Nanobody against an HMA domain: what each change does at the interface

The surface this binder covers is a strand-rich face of a small protein, together with the start of its chain and the tail that follows its last strand. It offers greasy side chains, several lysines and arginines, a few acids, and stretches of open backbone. The target is an HMA domain-containing protein from a candidate division Zixibacteria bacterium; HMA domains are best known for binding metal ions. The binder is a nanobody, a single antibody domain that makes contact mainly through three loops, CDR1, CDR2 and CDR3. Both the structures and the verdicts on binding are computed, from how a structure prediction model rates each interface, and nothing here is measured.

Target sequence: MKRLKITGMKCPECAQTIKNSLEKVDGVDSALVDLDKDEATIMFEGSGPNDEALITAVKDSGYTADVITPTSKK
Starting nanobody: QVQLQESGGGLVQPGGSLRLSCAASGSIAGMDIVGWYRQDPGKGRELVALIFSSGYLYYAGSVKGRFTISRDNAKNTVYLEMSSLKPEDTAVYYCNAEVRSGTITADDFWGQGTQVTVSS

A model of the two together, with the target as the first chain:
């Protein structure tokens, strides 16, 4: 999975619009958009979507996305 | 530091069932997303199922209807109940947990893996 921080998302309709745009990106199986956390989670099988494609899909919807970077812990 | 330990793997016949457990050393209730991945020989890790802190569930298409993910916060344990097992489900199964640590950062924890083999 991949996670995005989304700026400017203020309503349920915004969340649905972003979800629809993200799910059109090649390699995305589904997206869960959380309005309260200002986040999206991208679920995929295989190699998955390109980070820039995800950022672009959110930007084209009228919002801003940053990739949440995981750091592996012991 | 959170440590994850998988258990419950083994050898089963096609059509059989197994229950995998993922015990956490820290509070599982504070983890944003907990899930199961699997790795076939010669392939990368594939997402199998997720359970979100909100209670939302995700299943990969290949396991939907056959696998069930659940959580017991009192035991700090996440489960994967696998039924109608197929030879294609043969893999090492890994537990994963992710916790937000900053504005655009997260901490990612992995277990050591448990082998599931489906064979006659």
């Amino acid at each position: 999975m991949k996670r995005l921080k989304i700026t400017g998302m203020k309503c349920p309709e915004c969340a649905q619009t972003i979800k629809n745009s993200l799910e059109k990106v090649d390699g995305v199986d589904s997206a869960l958009v959380d309005l309260d956390k200002d986040e999206a989670t991208i679920m995929f099988e295989g190699s998955g979507p390109n980070d820039e494609a995800l950022i672009t899909a959110v930007k084209d919807s009228g919002y801003t996305a940053d990739v949440i970077t995981p750091t592996s812990k012991k | 530091q959170v440590q994850l330990q998988e258990s419950g793997g083994g050898l089963v016949q096609p059509g059989g069932s197994l229950r995998l457990s993922c015990a956490a050393s820290g509070s599982i209730a504070g983890m944003d997303i907990v899930g199961w991945y699997r790795q076939d020989p010669g392939k990368g890790r594939e997402l199998v199922a997720l359970i979100f802190s909100s209670g939302y569930l995700y299943y990969a298409g290949s396991v939907k209807g056959r696998f069930t993910i659940s959580r017991d916060n009192a035991k700090n344990t996440v489960y994967l109940e696998m039924s109608s097992l197929k030879p294609e489900d043969t893999a090492v199964y890994y537990c994963n947990a992710e916790v937000r640590s900053g504005t655009i950062t997260a901490d990612d924890f992995w277990g050591q893996g448990t082998q599931v083999t489906v064979s006659s």

Numbering runs sequentially along each chain shown, so nanobody positions do not follow an antibody scheme. In the starting model, CDR1 and CDR2 cover the target's Met1, Met43, Leu32 and Thr41, while CDR3 runs along target residues 69 to 73 and pairs with them backbone to backbone. Charged binder residues meet the target's Arg3, Glu39 and Lys73. Each design below changes the parent sequence, meaning the best one so far.

The first design is Leu50→Tyr, in CDR2. Leu50 packs against the target's Met1 and Met43. Effect on the binder's hold on the target: predicted to be far looser, so the parent sequence stays. The model no longer settles on a placement, so there are no new contacts to read. A likely reason is that the larger, more polar tyrosine fits poorly where leucine sits between two methionines.

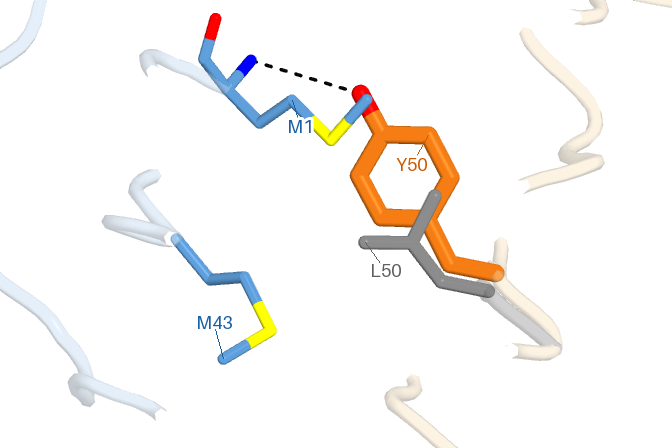
Close-up of Leu50→Tyr, with the old side chain in gray, the new one in orange and the target's Met1 and Met43 in blue. The close-ups each come from a single predicted structure, whose polar contacts are dashed; the discussion ignores those that don't recur across predictions.

Next comes Arg100→Met, in CDR3. Arg100 packs on the target's Arg3, Glu39 and Ile68 and forms a salt bridge with Glu39, but its charge also sits close to that of Arg3. The computed call is no real difference, and the change is not kept. Met100 still packs on Arg3 and Ile68. Losing the salt bridge may be offset by losing the repulsion.

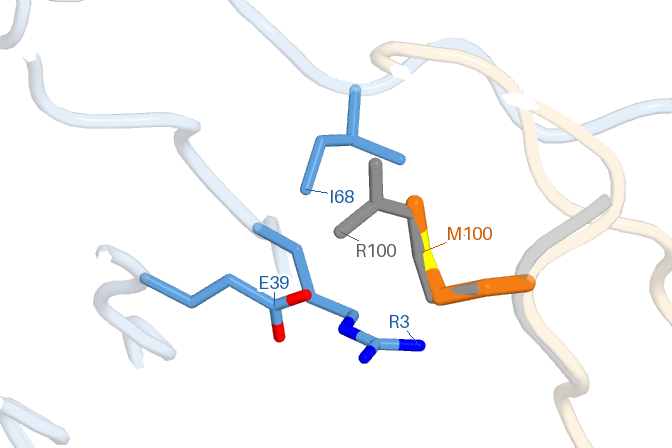
Close-up of Arg100→Met with the target's Arg3, Glu39 and Ile68.

The third design combines Tyr58→Arg in CDR2 with Ile104→Val and Phe109→Leu in CDR3. Tyr58 hydrogen-bonds to the target's Asp29 and packs on it and Met43; Ile104 packs on Asp66 and pairs with Thr69 through the backbone; Phe109 packs on Lys73. For this variant, predicted affinity relative to the parent sequence falls a long way, and the parent stands. The pose is lost with all three changes present, so none can be singled out.

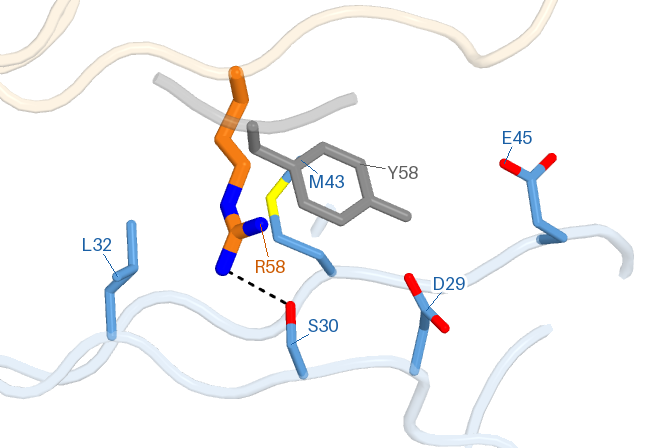
Close-up of Tyr58→Arg with the target's Asp29, Ser30, Leu32, Met43 and Glu45.

Glu98→Asp is a small change in CDR3: the acid stays and the side chain shortens. Glu98 packs on the target's Met1 and forms a salt bridge with Arg3. Effect on the predicted hold: neither tighter nor looser, so glutamate remains in the parent. Asp98 keeps both contacts, and the binder's Asp32 now packs on Arg3 as well. The preserved negative charge probably explains the tie.

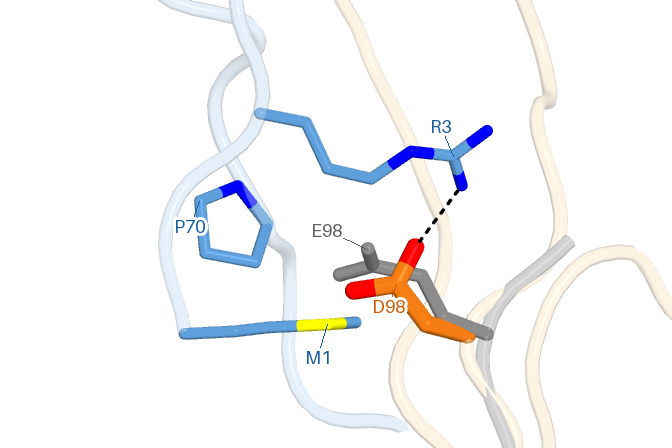
Close-up of Glu98→Asp with the target's Met1, Arg3 and Pro70.

The next design joins Ile33→Tyr in CDR1 to Arg100→His and Thr105→Phe in CDR3. Ile33 packs on the target's Met1 and Arg3, Arg100 has the contacts described above, and Thr105 only grazes Ile68 and Thr69. The computed call is much worse, and the parent sequence is unchanged. Tyr33 keeps Met1 but not Arg3, while His100 and Phe105 hold nothing steadily. Asp32 ends up near Glu39, acid beside acid, and Glu98 no longer packs on Met1. Lost charge pairing may contribute, but the changes are not separated.

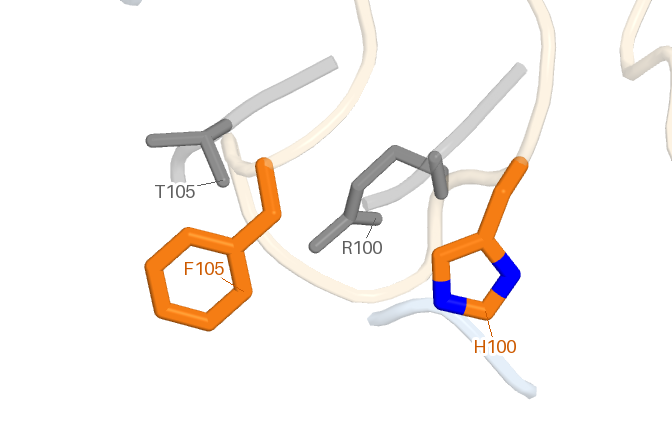
Close-up of Arg100→His and Thr105→Phe, the old binder laid onto the new pose, with no target residue close enough to be drawn.

Phe52→Tyr, in CDR2, adds a single hydroxyl group. Phe52 packs on the target's Leu32 and Thr41. For this variant, predicted affinity falls far below that of the parent sequence, which keeps its phenylalanine. Tyr52 still packs on both residues, though Arg100 stops packing on Glu39. The added polarity may be unwelcome beside Leu32, but the contacts do not account for so large a drop.

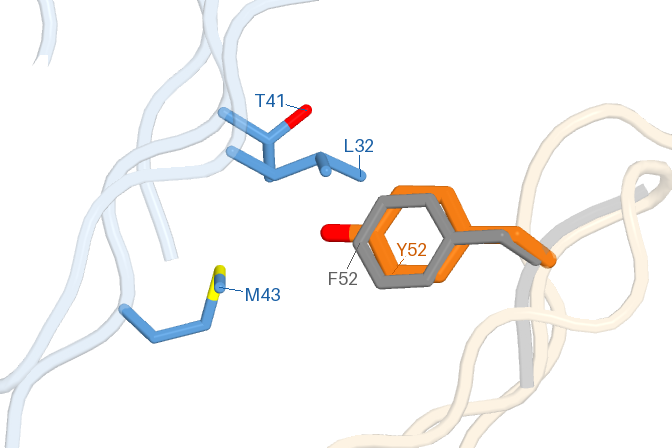
Close-up of Phe52→Tyr with the target's Leu32, Thr41 and Met43.

Another triple follows: Met31→Ile in CDR1 + Glu98→Asp + Asp108→Glu in CDR3. Met31 has no steady contact with the target. Glu98 holds Met1 and Arg3, and Asp108 packs on Pro70 while its backbone pairs with Thr71 and Lys73. Effect on the binder's hold: predicted to be about the same, so none of the three is carried forward. The listed contacts at these positions are all retained, as might be expected when both acids stay acids.

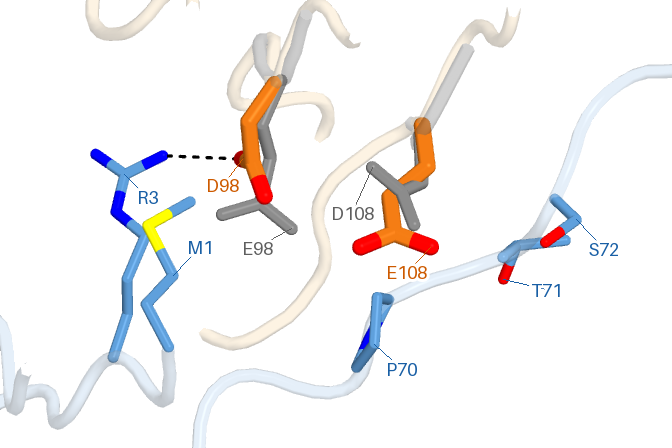
Close-up of Asp108→Glu and Glu98→Asp with the target's Met1, Arg3, Pro70, Thr71 and Ser72.

The eighth design is Asp32→Ser in CDR1 + Ser53→Asp + Tyr58→Asp in CDR2. Asp32 forms a salt bridge with the target's Arg3, Ser53 hydrogen-bonds to Lys37, and Tyr58 bonds to Asp29 and packs on Met43. The computed call is far worse, and the parent sequence stays. No reliable pose emerges. One plausible factor is the new acid at position 58, close to the target's Asp29, though the other two changes may matter too.

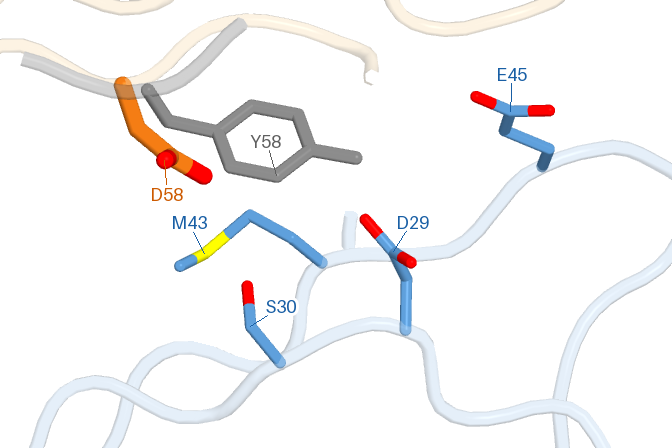
Close-up of Tyr58→Asp with the target's Asp29, Ser30, Met43 and Glu45.

Three CDR3 positions change together in Arg100→Ala + Thr105→Gly + Asp108→Leu. In the parent, Arg100 bridges to the target's Glu39, Thr105 grazes Ile68 and Thr69, and Asp108 packs on Pro70 with its backbone paired to the tail. For this variant, predicted affinity falls, and the changes are dropped. Leu108 keeps its contacts, Gly105 grazes only Ile68, and Ala100 reaches nothing steadily. Ile104 and Ala106 also lose their backbone bonds to Thr69. Alanine's short side chain cannot replace arginine's reach, and glycine may loosen the loop, but the shares are unknown.

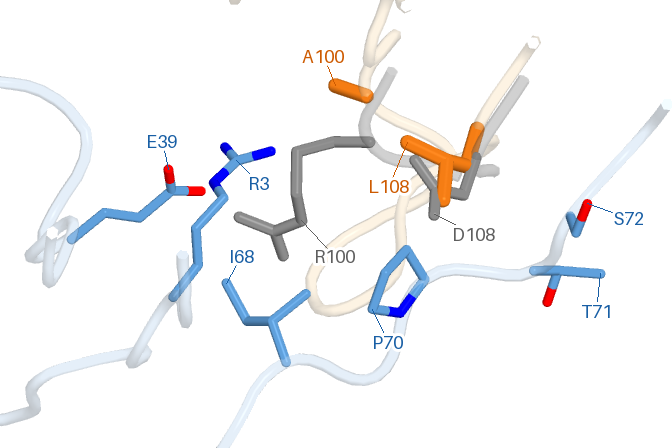
Close-up of Asp108→Leu and Arg100→Ala with the target's Arg3, Glu39, Ile68, Pro70, Thr71 and Ser72.

Thr103→Ile, also in CDR3, replaces a residue that just brushes the target's Lys5. Effect on the predicted hold: neither tighter nor looser, and threonine stays. Ile103 brushes Lys5 and Ile68, contacts probably too light to matter.

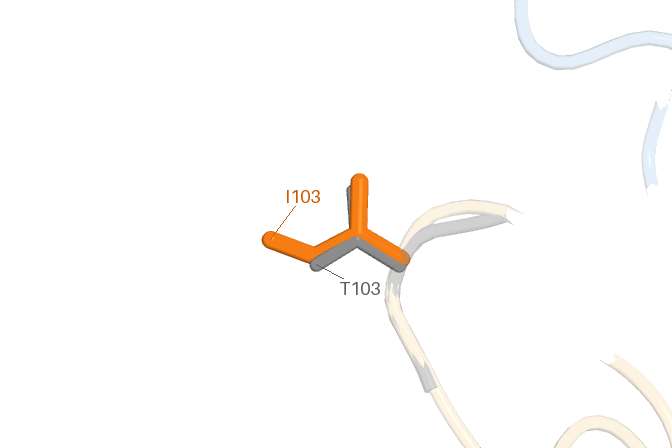
Close-up of Thr103→Ile, with no target residue close enough to be drawn.

Val99→Arg + Thr103→His + Ile104→Val again stays within CDR3. Val99 has no steady target contact, Thr103 brushes Lys5, and Ile104 packs on Asp66 and pairs with Thr69. The computed call is better, and all three changes enter the parent sequence. His103 now packs on Lys5, Arg99 lightly touches Arg3, Val104 keeps both of its predecessor's contacts, and Asp32 packs on Arg3. Histidine's larger ring may help at Lys5, but the gain belongs to the trio as tested.

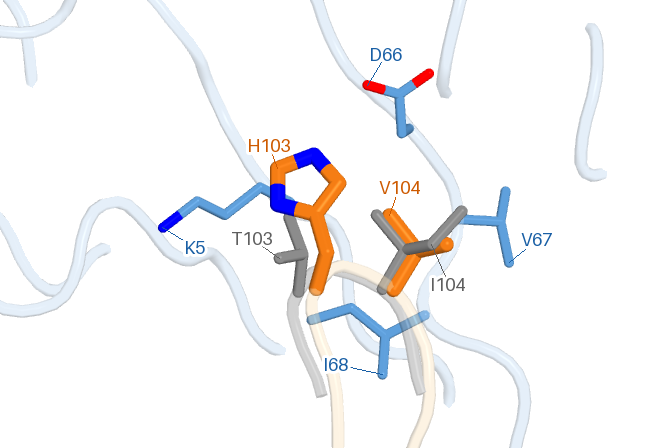
Close-up of Ile104→Val and Thr103→His with the target's Lys5, Asp66, Val67 and Ile68.

From this new parent comes Phe52→Trp + Tyr58→Thr + His103→Gln. Phe52 packs on the target's Leu32 and Thr41, Tyr58 holds Asp29 and Met43, and His103 packs on Lys5. For this variant, predicted affinity falls steeply, and the parent is kept. The model finds no dependable placement. Tryptophan's bulk and threonine's lack of an aromatic ring are both possible causes.

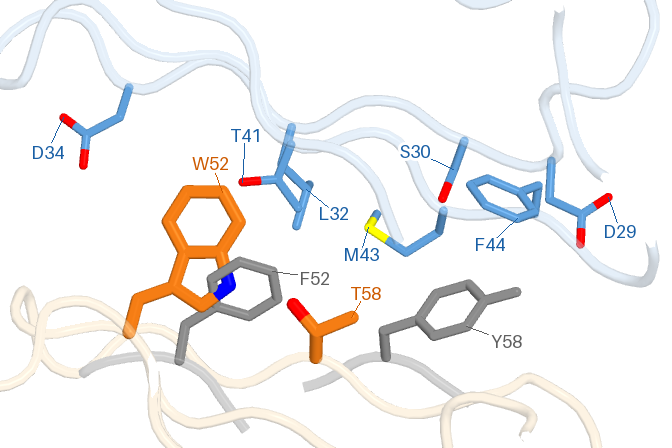
Close-up of Phe52→Trp and Tyr58→Thr with the target's Asp29, Ser30, Leu32, Asp34, Thr41, Met43 and Phe44.

Ser53→Tyr puts an aromatic ring in CDR2 where serine hydrogen-bonds to the target's Lys37. Effect on the predicted hold: about the same, so serine remains. Tyr53 bonds to Asp34 and packs on Lys37, while Val104 stops packing on Asp66. The new contacts may simply balance what is lost.

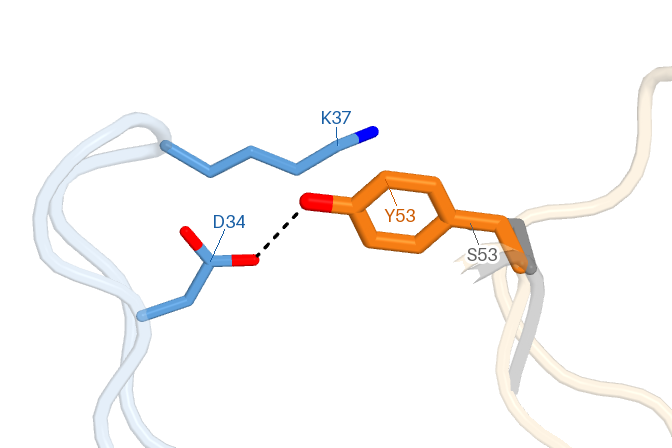
Close-up of Ser53→Tyr with the target's Asp34 and Lys37.

The next design is Ser53→Met + Asp107→Thr + Phe109→Tyr. Ser53 bonds to Lys37, Asp107 packs on Lys73 and forms a salt bridge with it, and Phe109 packs on the same lysine. The computed call is worse, leaving the parent sequence as it was. Met53 only grazes Lys37; Thr107 and Tyr109 still pack on Lys73, and Ala106 gains a backbone hydrogen bond to Thr71. Uncharged threonine cannot form the salt bridge, a likely part of the loss.

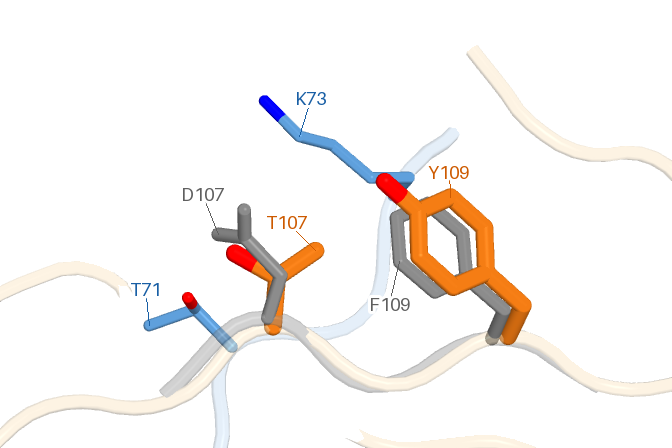
Close-up of Asp107→Thr and Phe109→Tyr with the target's Thr71 and Lys73.

Arg99→Lys swaps one positive side chain for another at a CDR3 position that lightly touches the target's Arg3. For this variant, predicted affinity stays level, and arginine is retained. Lys99 makes the same light touch, consistent with the unchanged charge.

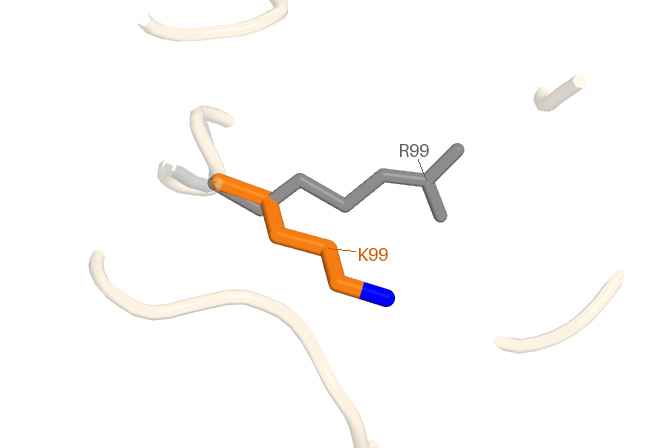
Close-up of Arg99→Lys, with no target residue close enough to be drawn.

Three contact positions change in Phe52→Tyr + Tyr58→Phe + Arg100→Tyr. Phe52 packs on Leu32 and Thr41, Tyr58 bonds to Asp29, and Arg100 bridges to Glu39 while lying near the like charges of Arg3 and Lys5. Effect on the predicted hold: far looser, with no change kept. The pose is not dependable. Phe52→Tyr alone already costs a great deal in an earlier design, so it may account for much of this, but the other two changes are not cleared.

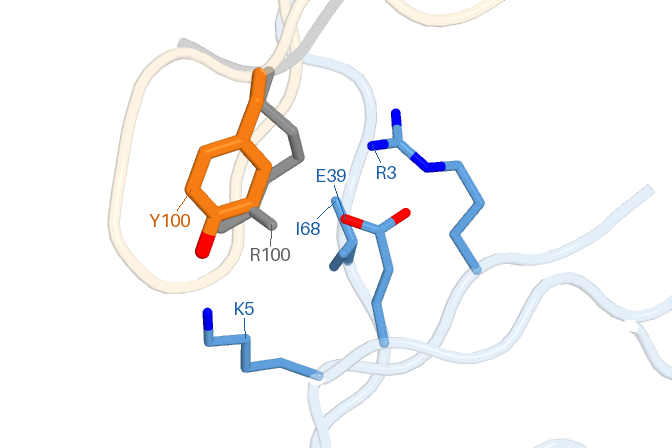
Close-up of Arg100→Tyr with the target's Arg3, Lys5, Glu39 and Ile68.

Asp108→Glu now appears on its own. Asp108 packs on the target's Pro70, and its backbone pairs with Thr71 and Lys73. The computed call is better, and glutamate joins the parent sequence. Glu108 keeps those contacts and adds a hydrogen bond to Ser72, which the longer side chain may make possible.

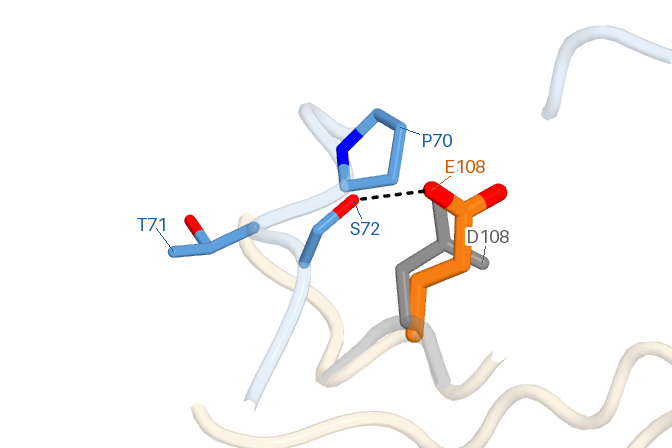
Close-up of Asp108→Glu with the target's Pro70, Thr71 and Ser72.

Last is Met31→Ile, in CDR1, where methionine has no steady target contact. For this variant, predicted affinity rises, and isoleucine is kept. Ile31 touches nothing steadily either. Asp32 stops packing on Arg3 and lies near Glu39, which should not help, so the contacts leave the gain unexplained.

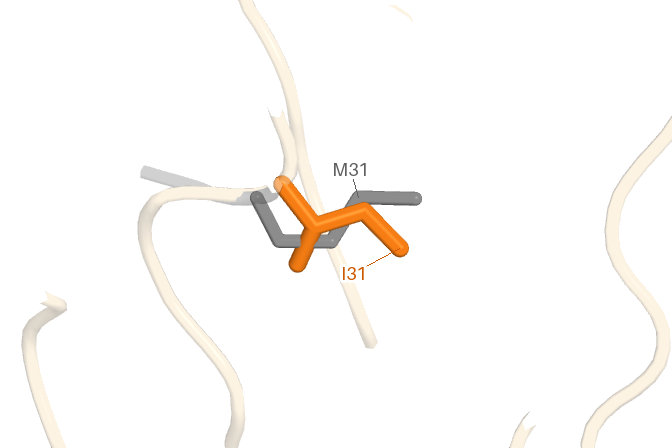
Close-up of Met31→Ile, with no target residue close enough to be drawn.

The best design overall is therefore the start with Met31→Ile, Val99→Arg, Thr103→His, Ile104→Val and Asp108→Glu. It is predicted to bind far better than the starting nanobody, with a confidently modelled interface.

Final nanobody: QVQLQESGGGLVQPGGSLRLSCAASGSIAGIDIVGWYRQDPGKGRELVALIFSSGYLYYAGSVKGRFTISRDNAKNTVYLEMSSLKPEDTAVYYCNAERRSGHVTADEFWGQGTQVTVSS

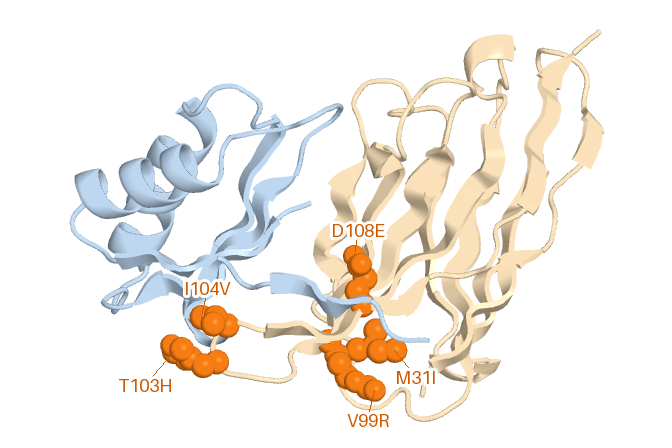
The whole final complex, with the target in pale blue, the binder in pale orange and the side chains that differ from the start as orange spheres.

What this target wants, as far as the predictions go, is a greasy, well-fitted centre with matched charges around it. At position 50 they favor leucine over tyrosine against Met1 and Met43. At 52 they favor phenylalanine: tyrosine alone is costly, and tryptophan appears only in a failed combination. Tyrosine at 58 is worth keeping beside Asp29 and Met43, since arginine, aspartate, threonine and phenylalanine all sit in designs that fare far worse, though never alone. An acid at 98 suits Arg3, and either length serves. Along the tail, the predictions favor glutamate at 108, near Ser72, and an acid at 107 for Lys73, the latter judged only from a combined change. Position 100 is less strict than its salt bridge suggests, because methionine does as well as arginine, but alanine, histidine and tyrosine there all come in losing combinations. Position 53 tolerates serine or tyrosine, and 99 takes arginine or lysine. Histidine at 103 and valine at 104 belong to a winning trio without separate proof. The main things to avoid are added polarity or bulk at the greasy centre, acids placed near Asp29 or Glu39, and several changes at once among the central contacts.